Binder design against an Actinoplanes LTD domain-containing protein

Target sequence: MKLRRILVTLAMTPAIVGLAAPAYAAAPAVTFTRIQYNSPGTDTRSNASLNAEWVRLTNNTTKAIQLKNWTVRDKSNHIFKFPAVTVPAKANLYLHTGKGTAYSGHIFWQSAAYIWNNTGDTATLKNTAGKTIDTCTWKSGSTPTNC

Starting binder sequence: QKEKELEELLKKFLEFLKTIEGLSEEEQDKAIKDYMKEHLQEMMELFKYIDREMMENPDDEELIKIFDEYVPLFIEALDEAAAQ

Structure prediction before any mutation:
Amino acid sequence: MKLRRILVTLAMTPAIVGLAAPAYAAAPAVTFTRIQYNSPGTDTRSNASLNAEWVRLTNNTTKAIQLKNWTVRDKSNHIFKFPAVTVPAKANLYLHTGKGTAYSGHIFWQSAAYIWNNTGDTATLKNTAGKTIDTCTWKSGSTPTNC
Amino acid sequence: QKEKELEELLKKFLEFLKTIEGLSEEEQDKAIKDYMKEHLQEMMELFKYIDREMMENPDDEELIKIFDEYVPLFIEALDEAAAQ
């Protein structure tokens, strides 16, 4: 059902004939799009629970982007430095808090502790020059936040 | 073609999940990881597909629940398979 719905949508999706909208600043090339800062279920500090905490980055461009030596950091300045990872055009990349072996679209902080505070935090993405590319901030809540 | 294959993978996984509904939560997690280890490539393609679907259907709560519930178990399954 979902595949057939999506095939129809993709194959038959008309271009939306939109009215001119007010100009908005273009989204950065790579942005946070969703953050699960509160692992579902009981906070057991198990590796499964740590890996149920994650940030999703999206490449908003039509070209692949290499993230080597970019960084993600929380408000308390825990810093993750990206390994050699390329995000294909329009694709997502999930950075999980716990331990794991990188595979297609998933990389791992290798932390033994939760990173993202449930009561409020800011995720900050910086490029190799240390320029802030995007941030995502939340307050108290237990559901994933959209950015 | 490929979309139909992904739909079949999802159906196969969901049918498996129904067979274990009577188990405890701990026993279900083990059974799911065992299934995932036996179907690693299929599960990898399935979760890649689900991720794409969530981007195109951001308010589809069923897809979100599948991703949030099972991707952490798949991560464990991959690590356990690599350790053997």

All structures and binding outcomes here are computational predictions, and none is confirmed by measurement.

Q: How does p.Tyr49Phe, in the binder's third helix, compare with the start?

A: It is predicted to be harmless. Neither ring keeps a steady contact with the target, so the lost hydroxyl probably has no interface role. The start remains the working design.

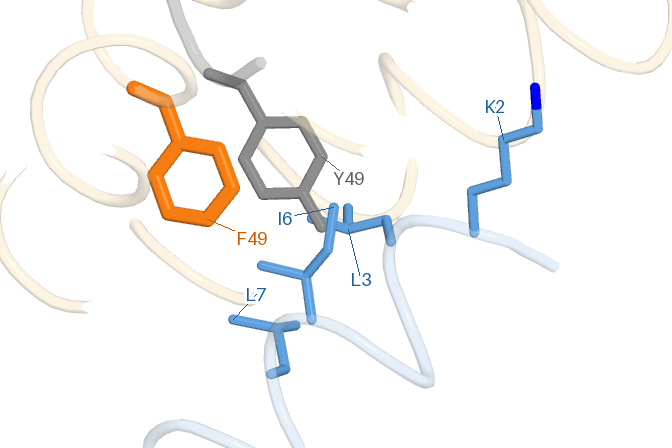
Binder change p.Tyr49Phe near target Leu3, Ile6 and Leu7, with the old side chain gray, the new one orange and target residues blue. Throughout, dashed lines are the polar contacts of just the one model drawn; only those that persist from model to model count as bonds in the text.

Q: What does p.Ile75Asp do in the binder's fourth helix?

A: The mutant scores below the working design and is dropped. Ile75 packs against target Asn51, His96 and Phe108, whereas the mutant cannot be placed reliably. A charged carboxylate is probably costly to bury against these rings.

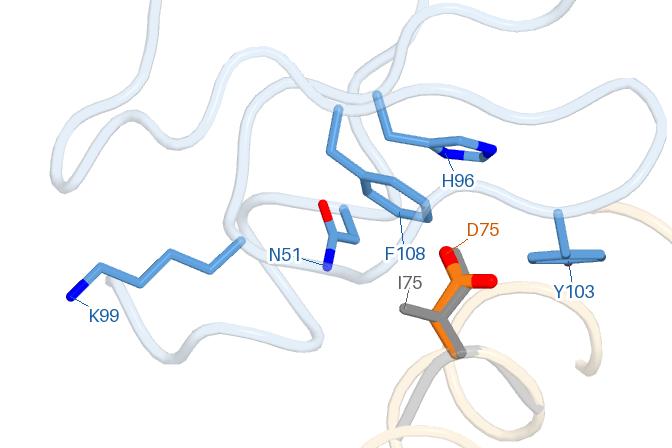
Binder change p.Ile75Asp with target Asn51, His96 and Phe108.

Q: How does p.Glu3Asn + p.Leu10Phe fare in the binder's first helix?

A: The pair is computed to be favorable, and both changes enter the working design. The binder shifts on the target, but neither position makes steady contact before or after. The contacts do not explain the gain, and neither change can be credited alone.

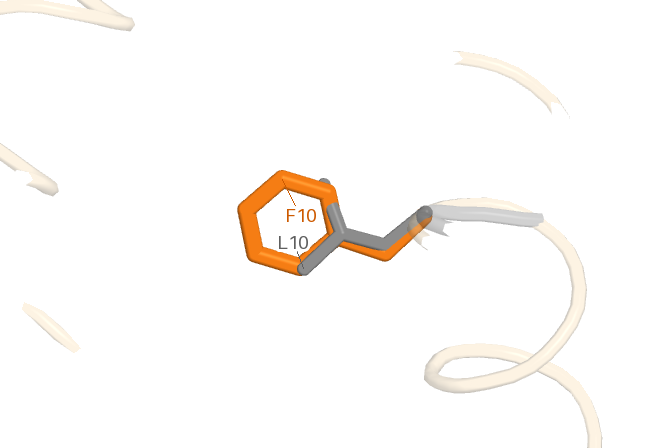
Binder change p.Leu10Phe, with no target residue near enough to draw.

Q: What follows from p.Ile32Met in the binder's second helix?

A: The mutant scores about level with the working design and is not kept. Although the pose moves, neither hydrophobic side chain engages the target steadily.

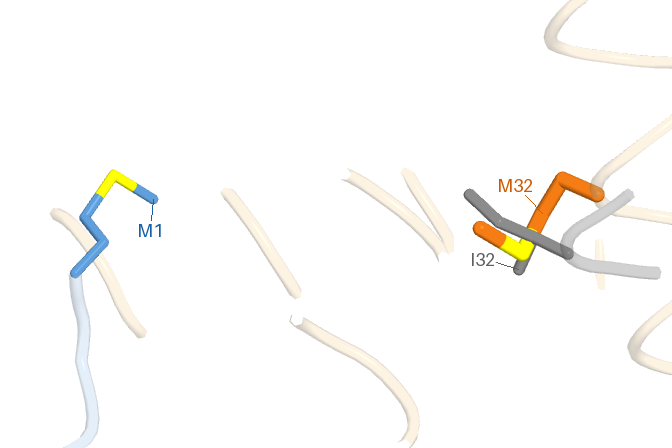
Binder change p.Ile32Met near target Met1.

Q: What is the effect of p.Asp51Met + p.Ile75Trp?

A: It is predicted to be very harmful, and the pair is discarded. Binder Asp51, in the third helix, hydrogen-bonds to and packs against target Asn92 and Tyr94. Methionine cannot offer comparable hydrogen bonds, and tryptophan may be too bulky for the site Ile75 fills. Either could explain why no dependable pose emerges.

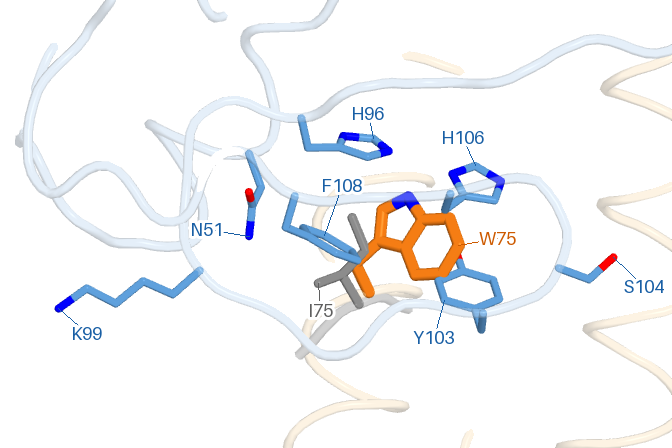
Binder change p.Ile75Trp with target Asn51, His96, His106 and Phe108.

Q: How does p.Phe67Leu perform in the binder's fourth helix?

A: It scores far below the working design, so Phe67 stays. The phenyl ring rests against target Trp54 and Tyr94, and with leucine the binding position becomes uncertain. This aromatic patch seems to need a broad, flat partner, beyond mere hydrophobicity.

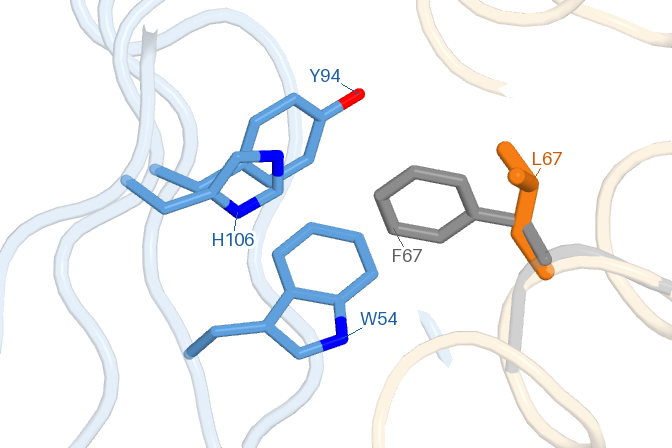
Binder change p.Phe67Leu with target Trp54, Tyr94 and His106.

Q: What about p.Phe67Trp + p.Asp68Ala?

A: This mutant is computed to be strongly unfavorable and is set aside, with no clear docking arrangement. Tryptophan may overfill the space beside target Trp54 and Tyr94, while alanine removes the hydrogen bond from binder Asp68 to target Gln36. The two effects cannot be separated.

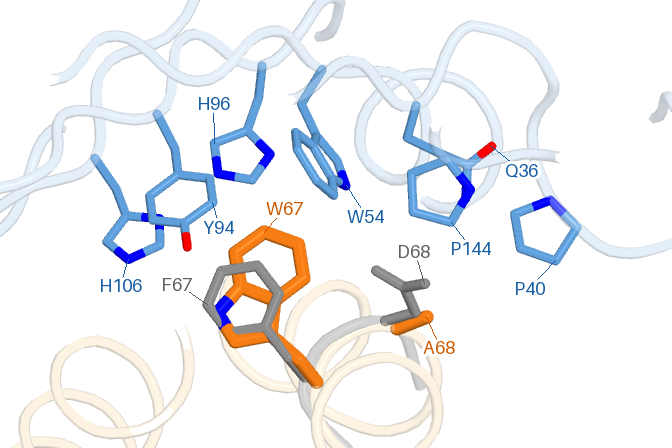
Binder changes p.Phe67Trp + p.Asp68Ala with target Gln36, Trp54 and Tyr94.

Q: What happens with p.Asp79Asn, late in the binder's fourth helix?

A: The mutant scores far above the working design and replaces it. Asp79 only grazes the target loop of Lys99, Gly100 and Thr101, whereas Asn79 hydrogen-bonds to the backbone of Lys99. A neutral amide can both donate and accept hydrogen bonds, which may suit this loop better than a carboxylate.

The pose also adjusts. Binder Asp68 gains a salt bridge with target Arg34 and packing on Pro144, and binder Ile75 reaches target His106. Binder Ile64 leaves target Arg34, and binder Phe67 leaves target Trp54. The gain may therefore reflect the whole rearrangement.

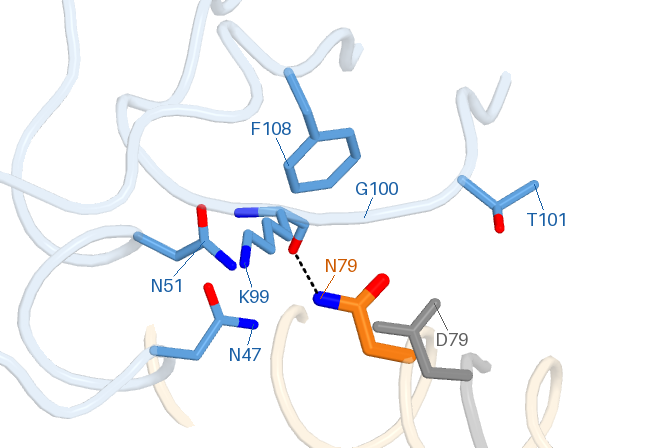
Binder change p.Asp79Asn with target Lys99, Gly100 and Thr101.

Q: How does p.Asp29Tyr + p.Leu78Glu compare?

A: The combination is predicted to be severely harmful and is not adopted. Binder Asp29, in the second helix, has no steady target partner, but binder Leu78 lies against target Tyr103. Putting a charge in place of that nonpolar contact plausibly explains the uncertain pose, though Tyr29 may contribute.

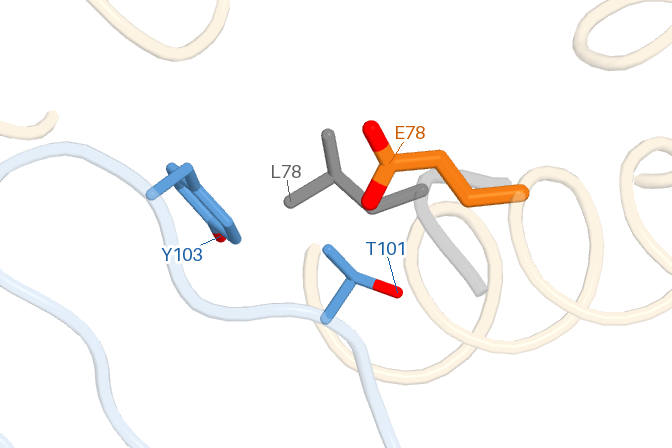
Binder change p.Leu78Glu with target Thr101 and Tyr103.

Q: What results from p.Phe67Met + p.Ala82Tyr?

A: It scores far below the working design, and neither change is kept. Binder Phe67 packs on target Tyr94, and binder Ala82 just brushes target Thr101. The mutant has no reliable placement. Losing the phenyl ring is a likely cause, as with leucine, but the bulk added at position 82 could also matter.

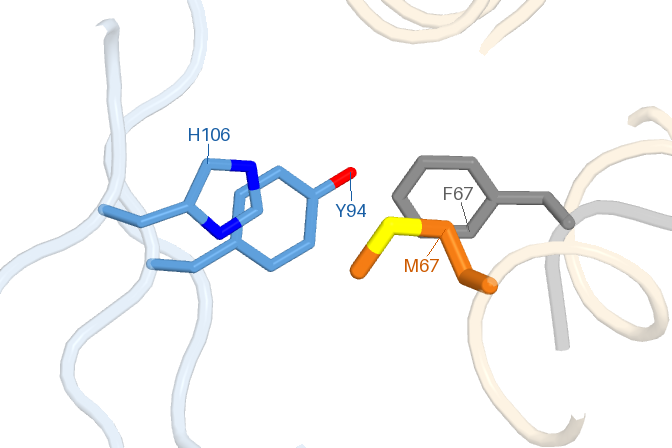
Binder change p.Phe67Met with target Tyr94 and His106.

Q: What does p.Val71Leu do midway along the binder's fourth helix?

A: It is predicted to be helpful and joins the working design. Val71 only skims target Trp54 and His106, while Leu71 packs against target Trp54 and Tyr94. The longer side chain appears to fill space over these rings. The pose shifts, and binder Phe74 loses contact with target Tyr103.

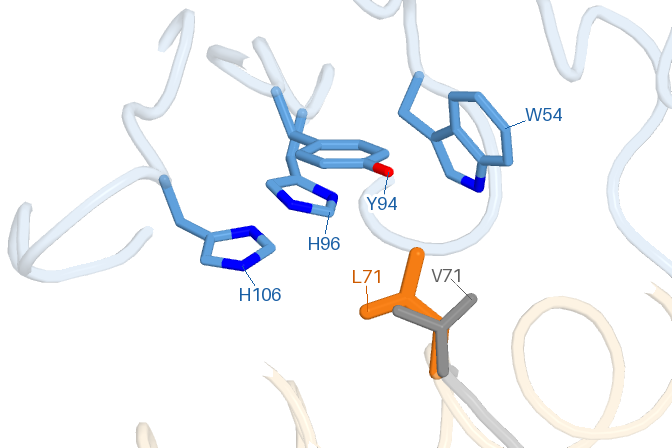
Binder change p.Val71Leu with target Trp54, Tyr94 and His106.

Q: How does p.Asn57Tyr + p.Ile75Tyr fare?

A: The pair is computed to be highly unfavorable and is dropped. Binder Asn57 sits in a loop without steady target contact, while binder Ile75 nestles among target Asn51, His96, His106 and Phe108. Tyrosine may fit that site poorly, leaving the pose unresolved, but the loop change cannot be ruled out.

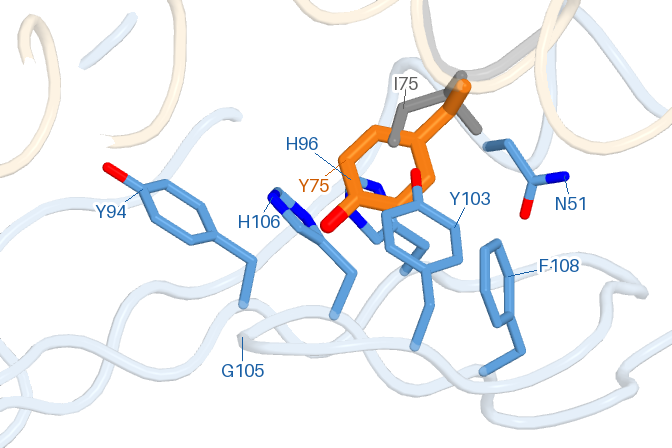
Binder change p.Ile75Tyr with target Asn51, His96, His106 and Phe108.

Q: What comes of p.Lys48Tyr in the binder's third helix?

A: It is computed to be neutral, and the working design stands. Lys48 is only marginally in touch with target Ser104, and tyrosine finds no steady partner in the shifted pose. Little seems to depend on that contact.

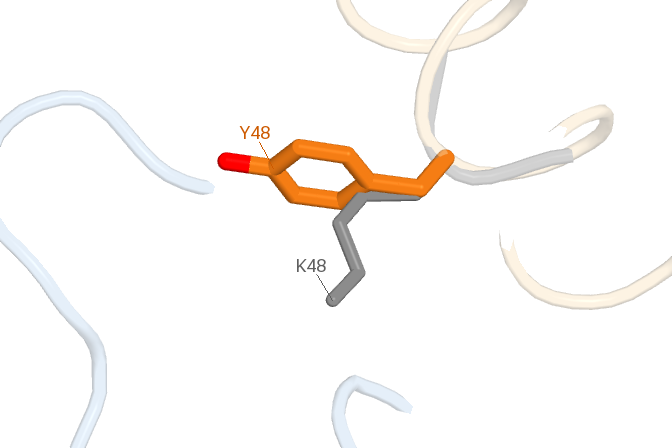
Binder change p.Lys48Tyr, with no target residue near enough to draw.

Q: What is the outcome of p.Ile66Met in the binder's fourth helix?

A: The mutant scores about the same as the working design and is not retained. Ile66 has no steady target contact, while Met66 packs on target Leu7 as the pose moves. An added hydrophobic contact need not improve predicted binding.

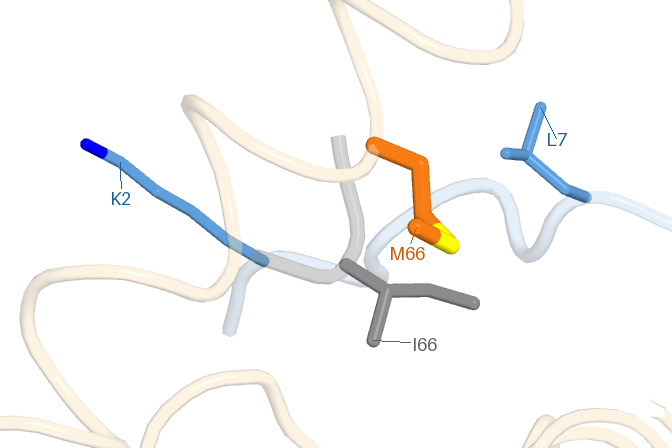
Binder change p.Ile66Met with target Lys2 and Leu7.

Q: And p.Glu56Leu, in the binder's third helix?

A: It is predicted to be harmless, with no benefit to carry forward. The pose shifts, but neither the acidic side chain nor its nonpolar replacement holds onto the target.

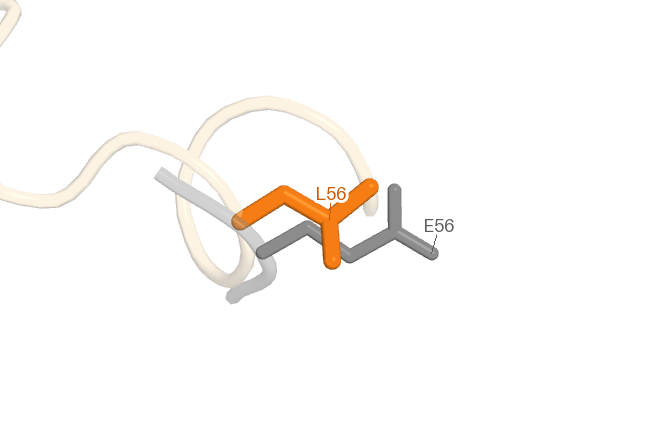
Binder change p.Glu56Leu, with no target residue near enough to draw.

Q: How does p.Leu71Ala compare with the working design?

A: It scores below it, so binder Leu71 stays. Alanine gives up the packing on target Trp54 and Tyr94. In the altered pose, binder Pro72 also leaves target Ala52, and binder Ile75 leaves target Asn51. Together with the valine result, this suggests that position 71 needs enough reach to meet the rings.

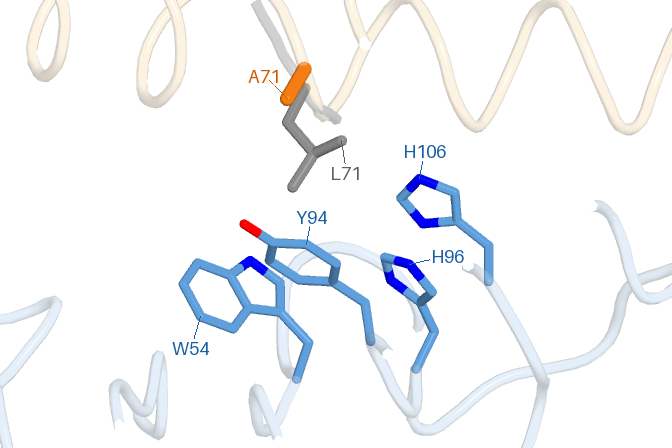
Binder change p.Leu71Ala with target Trp54 and Tyr94.

Q: What does p.Lys18Phe + p.Asn57Gly do?

A: It is predicted to be very harmful and is discarded. Neither Lys18, in the binder's first helix, nor its loop residue Asn57 contacts the target steadily, so contacts do not explain why the pose becomes unreliable. Both mutants that replace Asn57 fare badly, hinting at a structural role, but each carries another change.

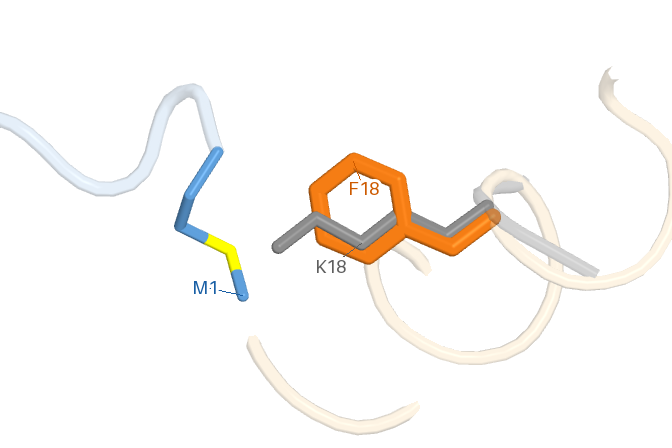
Binder change p.Lys18Phe near target Met1.

The best design overall carries p.Glu3Asn + p.Leu10Phe + p.Val71Leu + p.Asp79Asn. It scores far above the start, and its interface is predicted with confidence.

Final binder sequence: QKNKELEELFKKFLEFLKTIEGLSEEEQDKAIKDYMKEHLQEMMELFKYIDREMMENPDDEELIKIFDEYLPLFIEALNEAAAQ

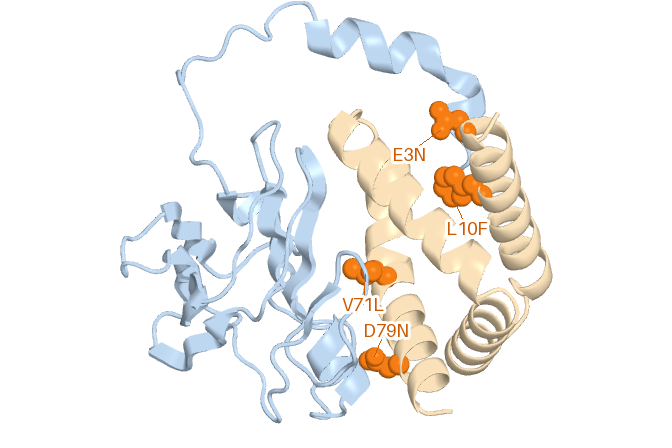
The final complex, with the target pale blue, the binder pale orange and side chains that differ from the start as orange spheres.

Against this target, the predictions favor a well-fitted hydrophobic stripe along the binder's fourth helix. Phe67 supplies a flat ring for target Tyr94, Leu71 reaches target Trp54 and Tyr94, and the compact Ile75 sits among target Asn51, His96, His106 and Phe108. Binder Leu78 adds nonpolar contact with target Tyr103.

Polar groups flank this stripe. The clearest preference is a neutral amide at binder position 79, bonding to the backbone of target Lys99. Binder Asp51 bonds to target Asn92 and Tyr94, and binder Asp68 pairs with target Arg34, though neither is changed alone. The modelled salt bridge from binder Glu62 to target Arg4 goes untested.

The predictions argue against leucine at binder position 67, short side chains at 71, and aspartate at 75 or 79. With less certainty, because the evidence comes from paired changes, they also discourage methionine or tryptophan at 67, large rings at 75, a charge at 78, and replacing Asp51, Asn57 or Asp68.